Scientist: What is the target?

Colleague: It is a FabA/FabZ beta-hydroxyacyl-(acyl-carrier-protein) dehydratase from Desulfuromonas, an enzyme of fatty acid synthesis. The site spans a helix, a strand and neighbouring loops.

Scientist: The target sequence is: MTSTTITMALPMAAQKLLPHRPPMLLVDALVAFTPGCGTVVSEVHAEDLFVCEDGSLEPVAFIELIAQSYAAIKGYEDTLNGVPVREGFLVGGRQVKLLSKAHVGDRLTIDIETSGQLEGFCVVDGVVRCEEEILAEGSIKLWIRD

The starting design, an 81-residue minibinder, is: NLFEEIKEKLSGIGVNFDREPTPEEVKKIKKFAREEAKKLLEKSPEEREDEKLMFVLLAFLLAYSFGAKNSKRVASLFRLQ

This is the structural model for those sequences.
């Protein structure tokens, strides 16, 4: 489904879907979408905010990658439905596992699945991979502002 | 909430949130976040507390928002209301 004024073809650059801009924009593109779910890609660059001098990515950055990936999916969905994009606030995590490190040059995939919604709260499951290896997984809780 | 908790801890090491922090204060926040991250990541993945992970992430995001050209957008992301 496409609008006459906006192309919705995937892959779509994340800057079209998020208010974040460099250096805070950490994800590159939305590449797959179904309602509440999707896949986002990101390459790790030496100049990224969470990249250490040794070339490794701070493991807590995976949580932000999951959050921005969900925001991209939600931004795409809201645009398709013709509604304003709303702000979401990271409120917490559940069973977050930071399993391995990413390094400069790694090409990451972030798979997102919304697992629940109740009264403005949303629970989102995320898995961050580099090729076949799972680097991080867990759930995050977001609060969506009216 | 976590944002107020972070502000309390950082105020205890000399960071002033009533104004835009100085470059030295931003360095303090970043150093604090890295030290807390190191302590947390020394634990096995099963032993890490989710609340502590969020705390460390928010400390990093706070440090970066004061240094970024797009600080208005970053501030709206982690300013809980």
């Amino acid at each position: 489904m496409t609008s006459t004024t906006i192309t919705m073809a995937l892959p779509m650059a994340a800057q079209k879907l998020l208010p974040h801009r460099p250096p805070m924009l950490l994800v590159d593109a939305l590449v797959a979408f179904t309602p509440g779910c999707g896949t986002v890609v990101s390459e790790v660059h030496a100049e990224d905010l969470f990249v250490c001098e040794d070339g490794s990515l701070e493991p807590v950055a995976f949580i932000e990658l999951i959050a921005q990936s969900y925001a991209a999916i939600k931004g795409y969905e809201d645009t398709l439905n013709g509604v304003p994009v709303r702000e979401g606030f990271l409120v917490g995590g559940r069973q977050v596992k930071l399993l391995s490190k990413a390094h400069v040059g790694d090409r990451l995939t972030i798979d997102i699945e919304t697992s629940g919604q109740l009264e403005g709260f949303c629970v989102v499951d995320g898995v961050v991979r580099c090729e076949e290896e799972i680097l991080a997984e867990g759930s995050i809780k977001l609060w969506i502002r009216d | 909430n976590l944002f107020e908790e972070i502000k309390e801890k950082l105020s205890g090491i000399g960071v002033n949130f009533d104004r835009e922090p100085t470059p030295e204060e931003v360095k303090k926040i970043k150093k604090f976040a890295r030290e807390e991250a190191k302590k947390l990541l020394e634990k096995s993945p099963e032993e890490r507390e989710d609340e502590k992970l969020m705390f460390v992430l928010l400390a990093f995001l706070l440090a970066y928002s004061f240094g970024a050209k797009n600080s208005k957008r970053v501030a709206s992301l982690f300013r809980l209301q």

Colleague: All structures and binding effects here are computed, not measured. Each round is compared with the parent, the best design so far, and substitutions are always in the binder.

Scientist: Round one is E42K, in helix 2, where the glutamate has no lasting target contact. What happens?

Colleague: The variant is a better predicted binder and becomes the parent. The lysine has no steady partner on the target either, so contacts don't explain the gain.

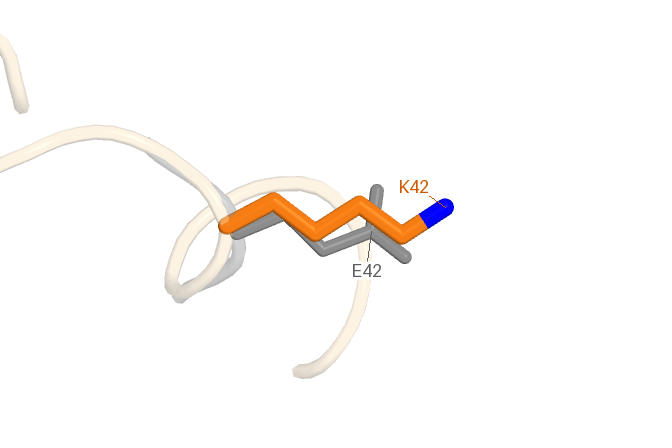
E42K, with the old side chain gray and the new orange; target residues, blue in other close-ups, are too distant to appear. These views use one predicted model apiece and draw its polar contacts as dashes; only those that persist from model to model count as bonds in the text.

Scientist: What about A37S with A75S? In helix 2, A37 grazes target E58, while A75, in a loop, makes no steady contact.

Colleague: The modelled interaction gets stronger, and both are kept. S37 hydrogen-bonds to target E58 and S75 brushes target H20, although binder R34 loses its salt bridge to E58 and binder A68 leaves target P23. The hydrogen bond may help, but neither substitution is tested alone.

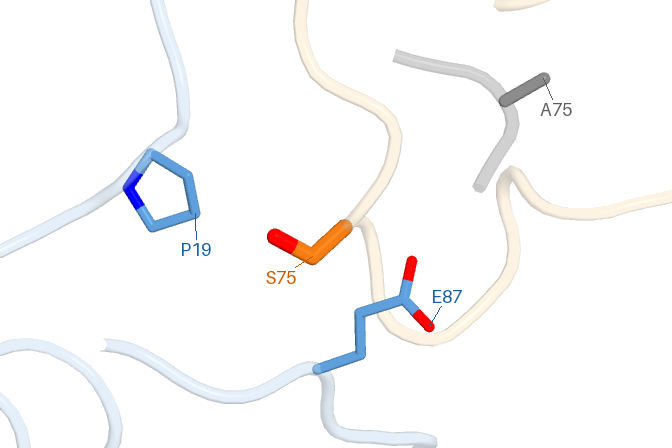
A75S near target P19 and E87, with the old binder overlaid on the new pose.

Scientist: D50, in helix 3, lies against target G93 and R94 and hydrogen-bonds to the backbone of Q95 and V96. How does D50E fare?

Colleague: It is expected to reduce affinity, so aspartate stays. Glutamate keeps the bond to target Q95 but only touches V96, and binder L53 loses target L98. The extra methylene probably spoils the fit to that backbone.

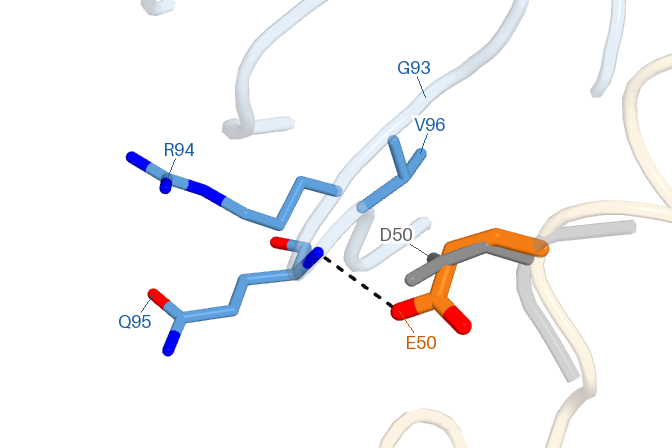
D50E beside target G93, R94, Q95 and V96.

Scientist: And F60L? This helix 3 ring rests on target F50, E58 and V60.

Colleague: That gives a poorer predicted binder and is dropped. Leucine reaches only F50, suggesting that it takes the broad ring to span this patch.

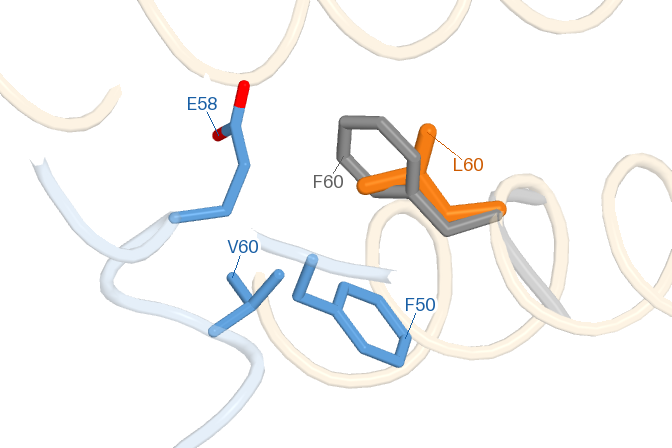
F60L with target F50, E58 and V60.

Scientist: What does L41M do, where helix 2 meets target P59?

Colleague: It is expected to enhance affinity and carries forward. Methionine still touches P59, and the salt bridge from binder R34 to target E58 returns. The flexible chain may let the helix settle better.

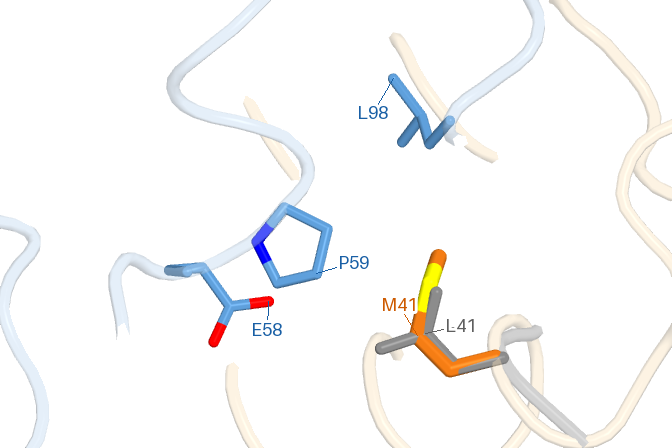
L41M among target E58, P59 and L98.

Scientist: L61, in helix 3, contacts target F50 and E64. What comes of L61K?

Colleague: Predicted affinity is about the same, and the parent stands. Lysine forms a salt bridge with E64 but gives up F50, so charge pairing may just offset the lost hydrophobic packing.

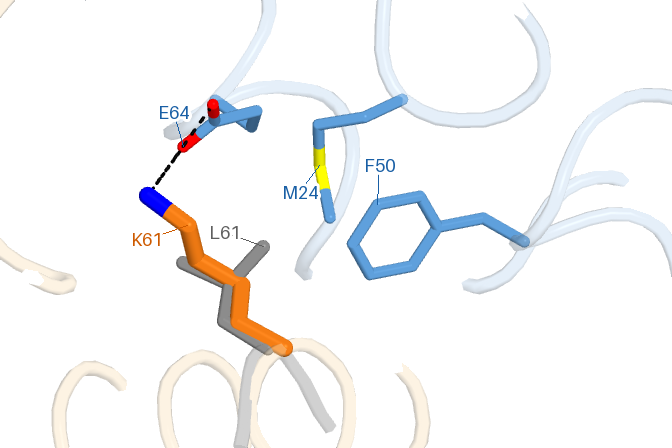
L61K with target M24, F50 and E64.

Scientist: In helix 2, R34 makes a salt bridge and S37 a hydrogen bond, both to target E58. What about R34L with S37R?

Colleague: The modelled interaction gets much weaker, and neither is kept. R37 takes over the salt bridge, while L34 has no stable contact. One arginine here apparently cannot replace the original pair, though either substitution could be responsible.

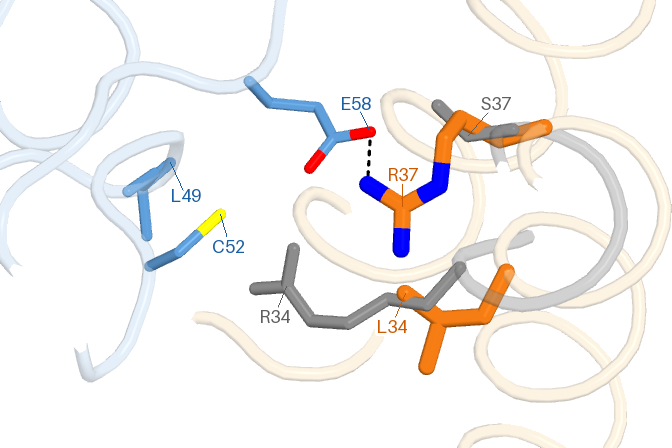
S37R and R34L near target L49, C52 and E58.

Scientist: Next come I6V in helix 1 and K30F in helix 2. Neither original residue consistently touches the target.

Colleague: Together they make a better predicted binder, the new parent. The replacements don't engage the target either, leaving the gain unexplained by contacts. An effect on the binder's own fold is possible.

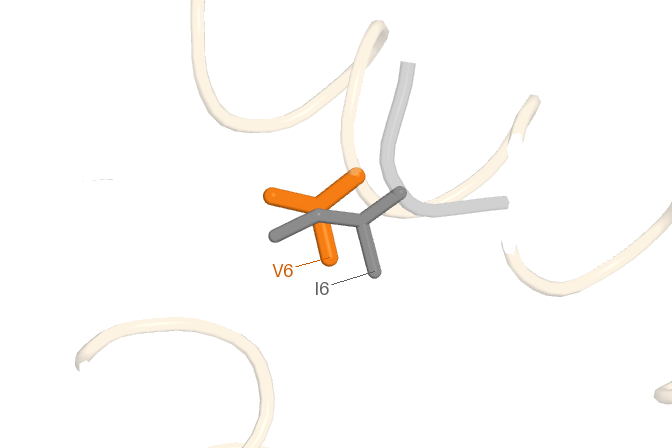
I6V, with no target residue near enough to draw.

Scientist: How about D50R with F60H? D50 holds the target backbone at Q95 and V96, and F60 covers target F50, E58 and V60.

Colleague: This is a far poorer predicted binder and is discarded. It cannot be placed reliably on the target, so its contacts are unknown. Plausibly, arginine cannot mimic aspartate as a hydrogen-bond acceptor, and histidine covers less hydrophobic surface, but their effects can't be separated.

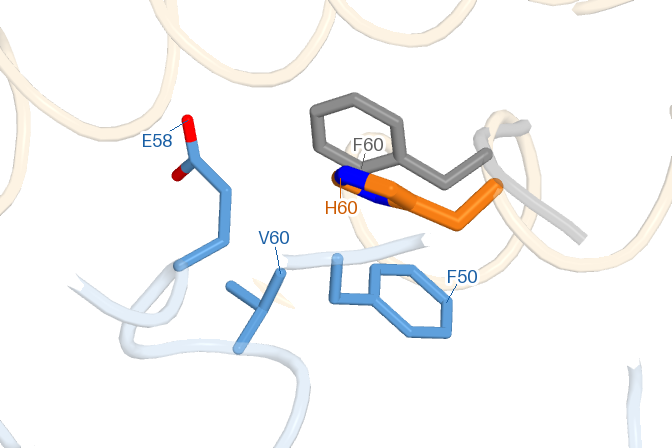
F60H with target F50, E58 and V60.

Scientist: This round combines M54I, L61I and G67A in helix 3. M54 sits against target I63, L90, G92 and G93, L61 meets target F50 and E64, and G67 has no regular partner.

Colleague: The modelled interaction gets stronger, and all three join the parent. Both isoleucines keep the earlier contacts, I61 adds target M24, and A67 remains uninvolved. Elsewhere, binder L2 reaches target V91, binder V74 meets target L49, and binder S75 hydrogen-bonds to the backbone of target E47. The branched side chains may seat the helix more snugly, but the credit belongs to the set.

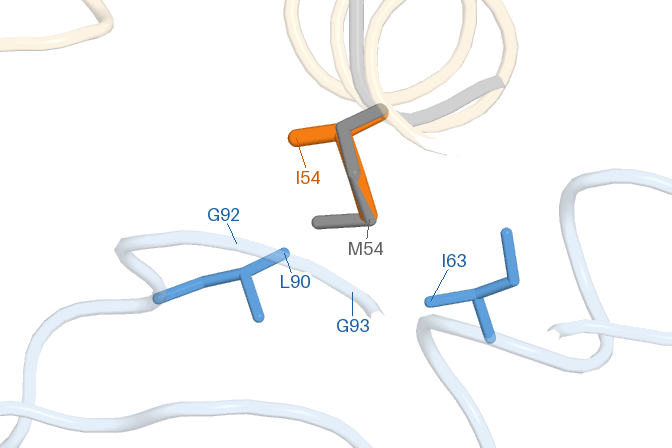
M54I against target I63, L90, G92 and G93.

Scientist: V56, also in helix 3, leans on target V60. What happens with V56Y?

Colleague: It is expected to reduce affinity sharply, so valine remains. No dependable bound arrangement emerges. Tyrosine is probably too bulky for the space between the helices.

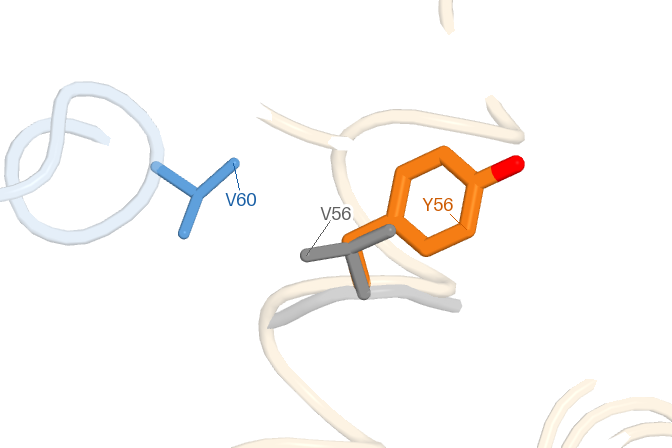
V56Y beside target V60.

Scientist: And S75A, at the loop serine that bonds to the backbone of target E47?

Colleague: Predicted binding is essentially unchanged, and the parent keeps serine. The hydrogen bond disappears, as do contacts from binder V74 to target L49 and binder R79 to target E53. These seem to contribute little, hinting that S37 matters more in the earlier serine pair.

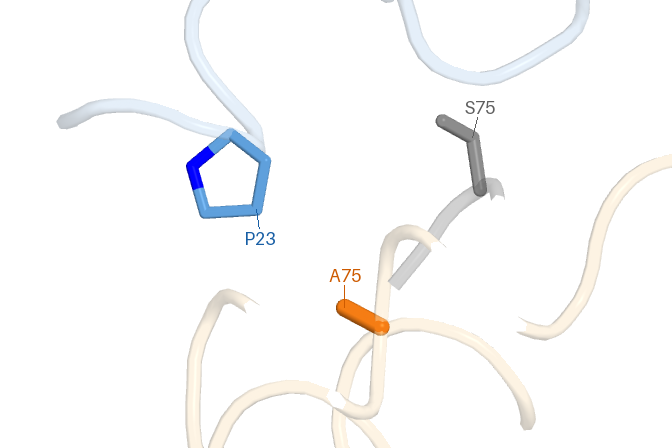
S75A near target P23, with the old binder overlaid on the new pose.

Scientist: What about M41Q with L53D? M41 touches target P59, and L53, in helix 3, nestles against target V96 and L98.

Colleague: The result is a much poorer predicted binder, which is set aside. Q41 retains P59 and hydrogen-bonds to target K101, but D53 only skims its hydrophobic neighbours. The binder shifts, its R48 losing a backbone hydrogen bond to target L98 and its I54 losing target I63. A charge in a nonpolar patch is the likelier cause, though it isn't isolated.

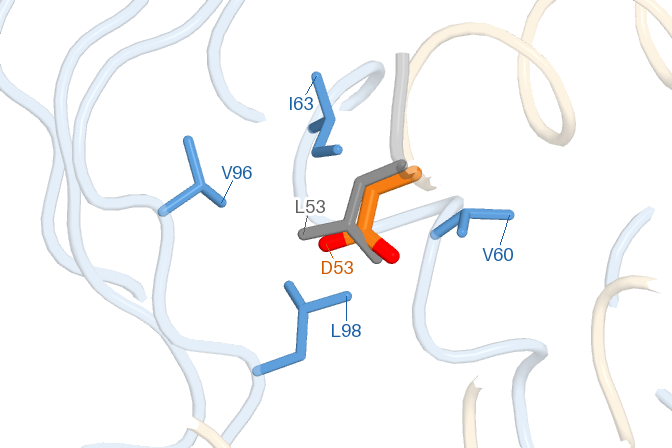
L53D among target V60, I63, V96 and L98.

Scientist: P45, in the loop before helix 3, contacts target K97 and L99. How does P45T do?

Colleague: The modelled interaction gets weaker, so proline stays. Threonine keeps only K97, and more distant contacts go, including binder R34's salt bridge. Proline's ring may both fit against L99 and steady the loop.

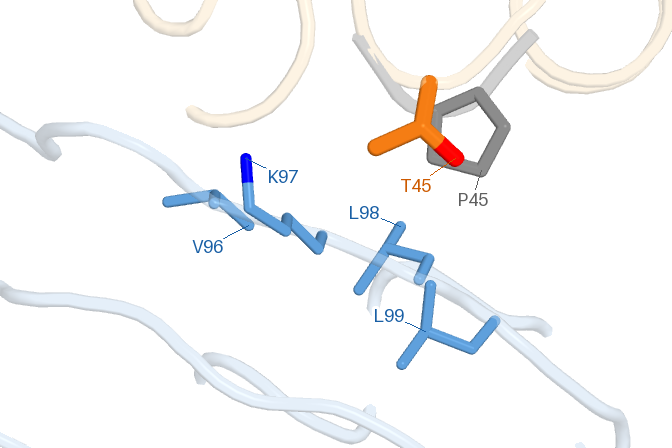
P45T with target V96, K97, L98 and L99.

Scientist: What follows from L2R with V56N? L2, in helix 1, touches target V91, and V56 touches target V60.

Colleague: They are expected to reduce affinity greatly, and neither is adopted. Each new residue only grazes its valine, and the binder moves, losing contacts through its I61, V74 and S75. Polar side chains probably suit these nonpolar partners poorly, though their shares of the loss are unknown.

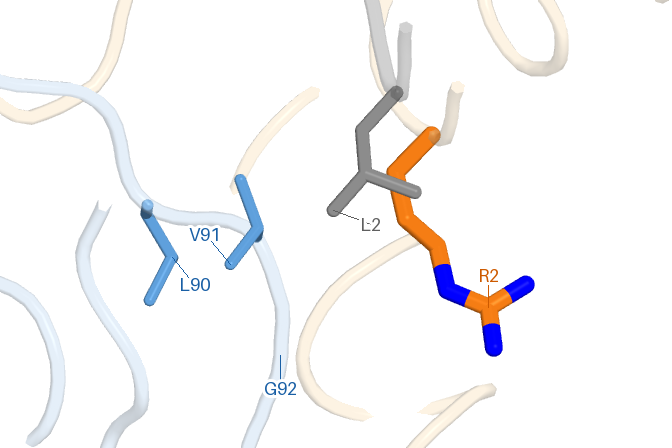
L2R near target L90, V91 and G92.

Scientist: And the loop substitutions P45K, V74A and L80I? P45 meets target K97 and L99, and V74 meets target L49. L80 lies on target F50 and C52, with a backbone-to-backbone hydrogen bond to E53.

Colleague: They make a poorer predicted binder, leaving the parent in place. The binder repositions: K45 keeps only L99, A74 has no lasting contact, and I80 merely brushes target H20. Losing the proline or loosening the tail could each contribute.

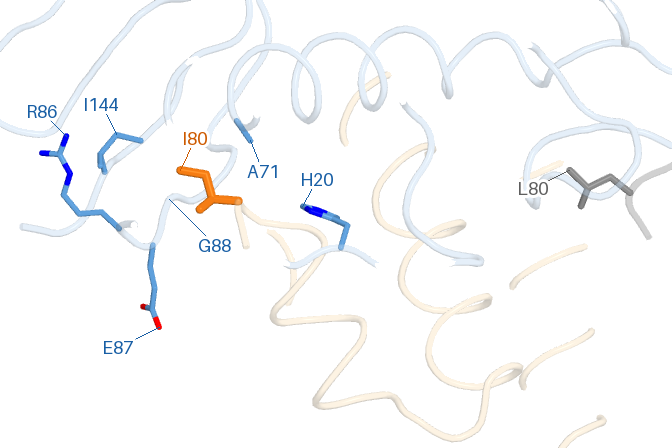
L80I near target H20, A71, R86, E87, G88 and I144, with the old binder overlaid on the new pose.

Scientist: Which design comes out best overall?

Colleague: The one carrying I6V, K30F, A37S, L41M, E42K, M54I, L61I, G67A and A75S. It is a far better predicted binder than the start, with a confidently modelled interface.

Its sequence is: NLFEEVKEKLSGIGVNFDREPTPEEVKKIFKFAREESKKLMKKSPEEREDEKLIFVLLAFILAYSFAAKNSKRVSSLFRLQ

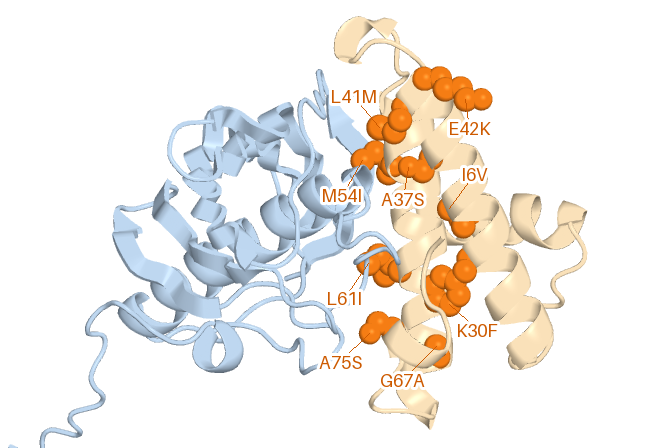
The final complex, with the target pale blue, the binder pale orange and side chains differing from the start as orange spheres.

Scientist: So what does this target want from a binder?

Colleague: The predictions favor a hydrophobic face on binder helix 3, with leucines at 53 and 57, compact valine at 56, a phenyl ring at 60, and nonpolar chains such as isoleucine at 54 and 61. Together these cover target F50, V60, I63, L90, V96 and L98.

Around that face, they favor precisely placed polar groups: a short aspartate at binder 50 for the target backbone, and arginine at 34 with serine at 37 for target E58. Methionine suits binder 41 and proline suits 45, while binder L2 and L80 add outlying hydrophobic contacts. Binder 61 tolerates lysine beside target E64, and 75 tolerates alanine.

They disfavor lengthening binder 50, shrinking 60, putting a bulky ring at 56 or replacing proline 45. Judging from paired substitutions, they also disfavor moving the arginine from 34 to 37 and setting polar side chains against the target's hydrophobic patches.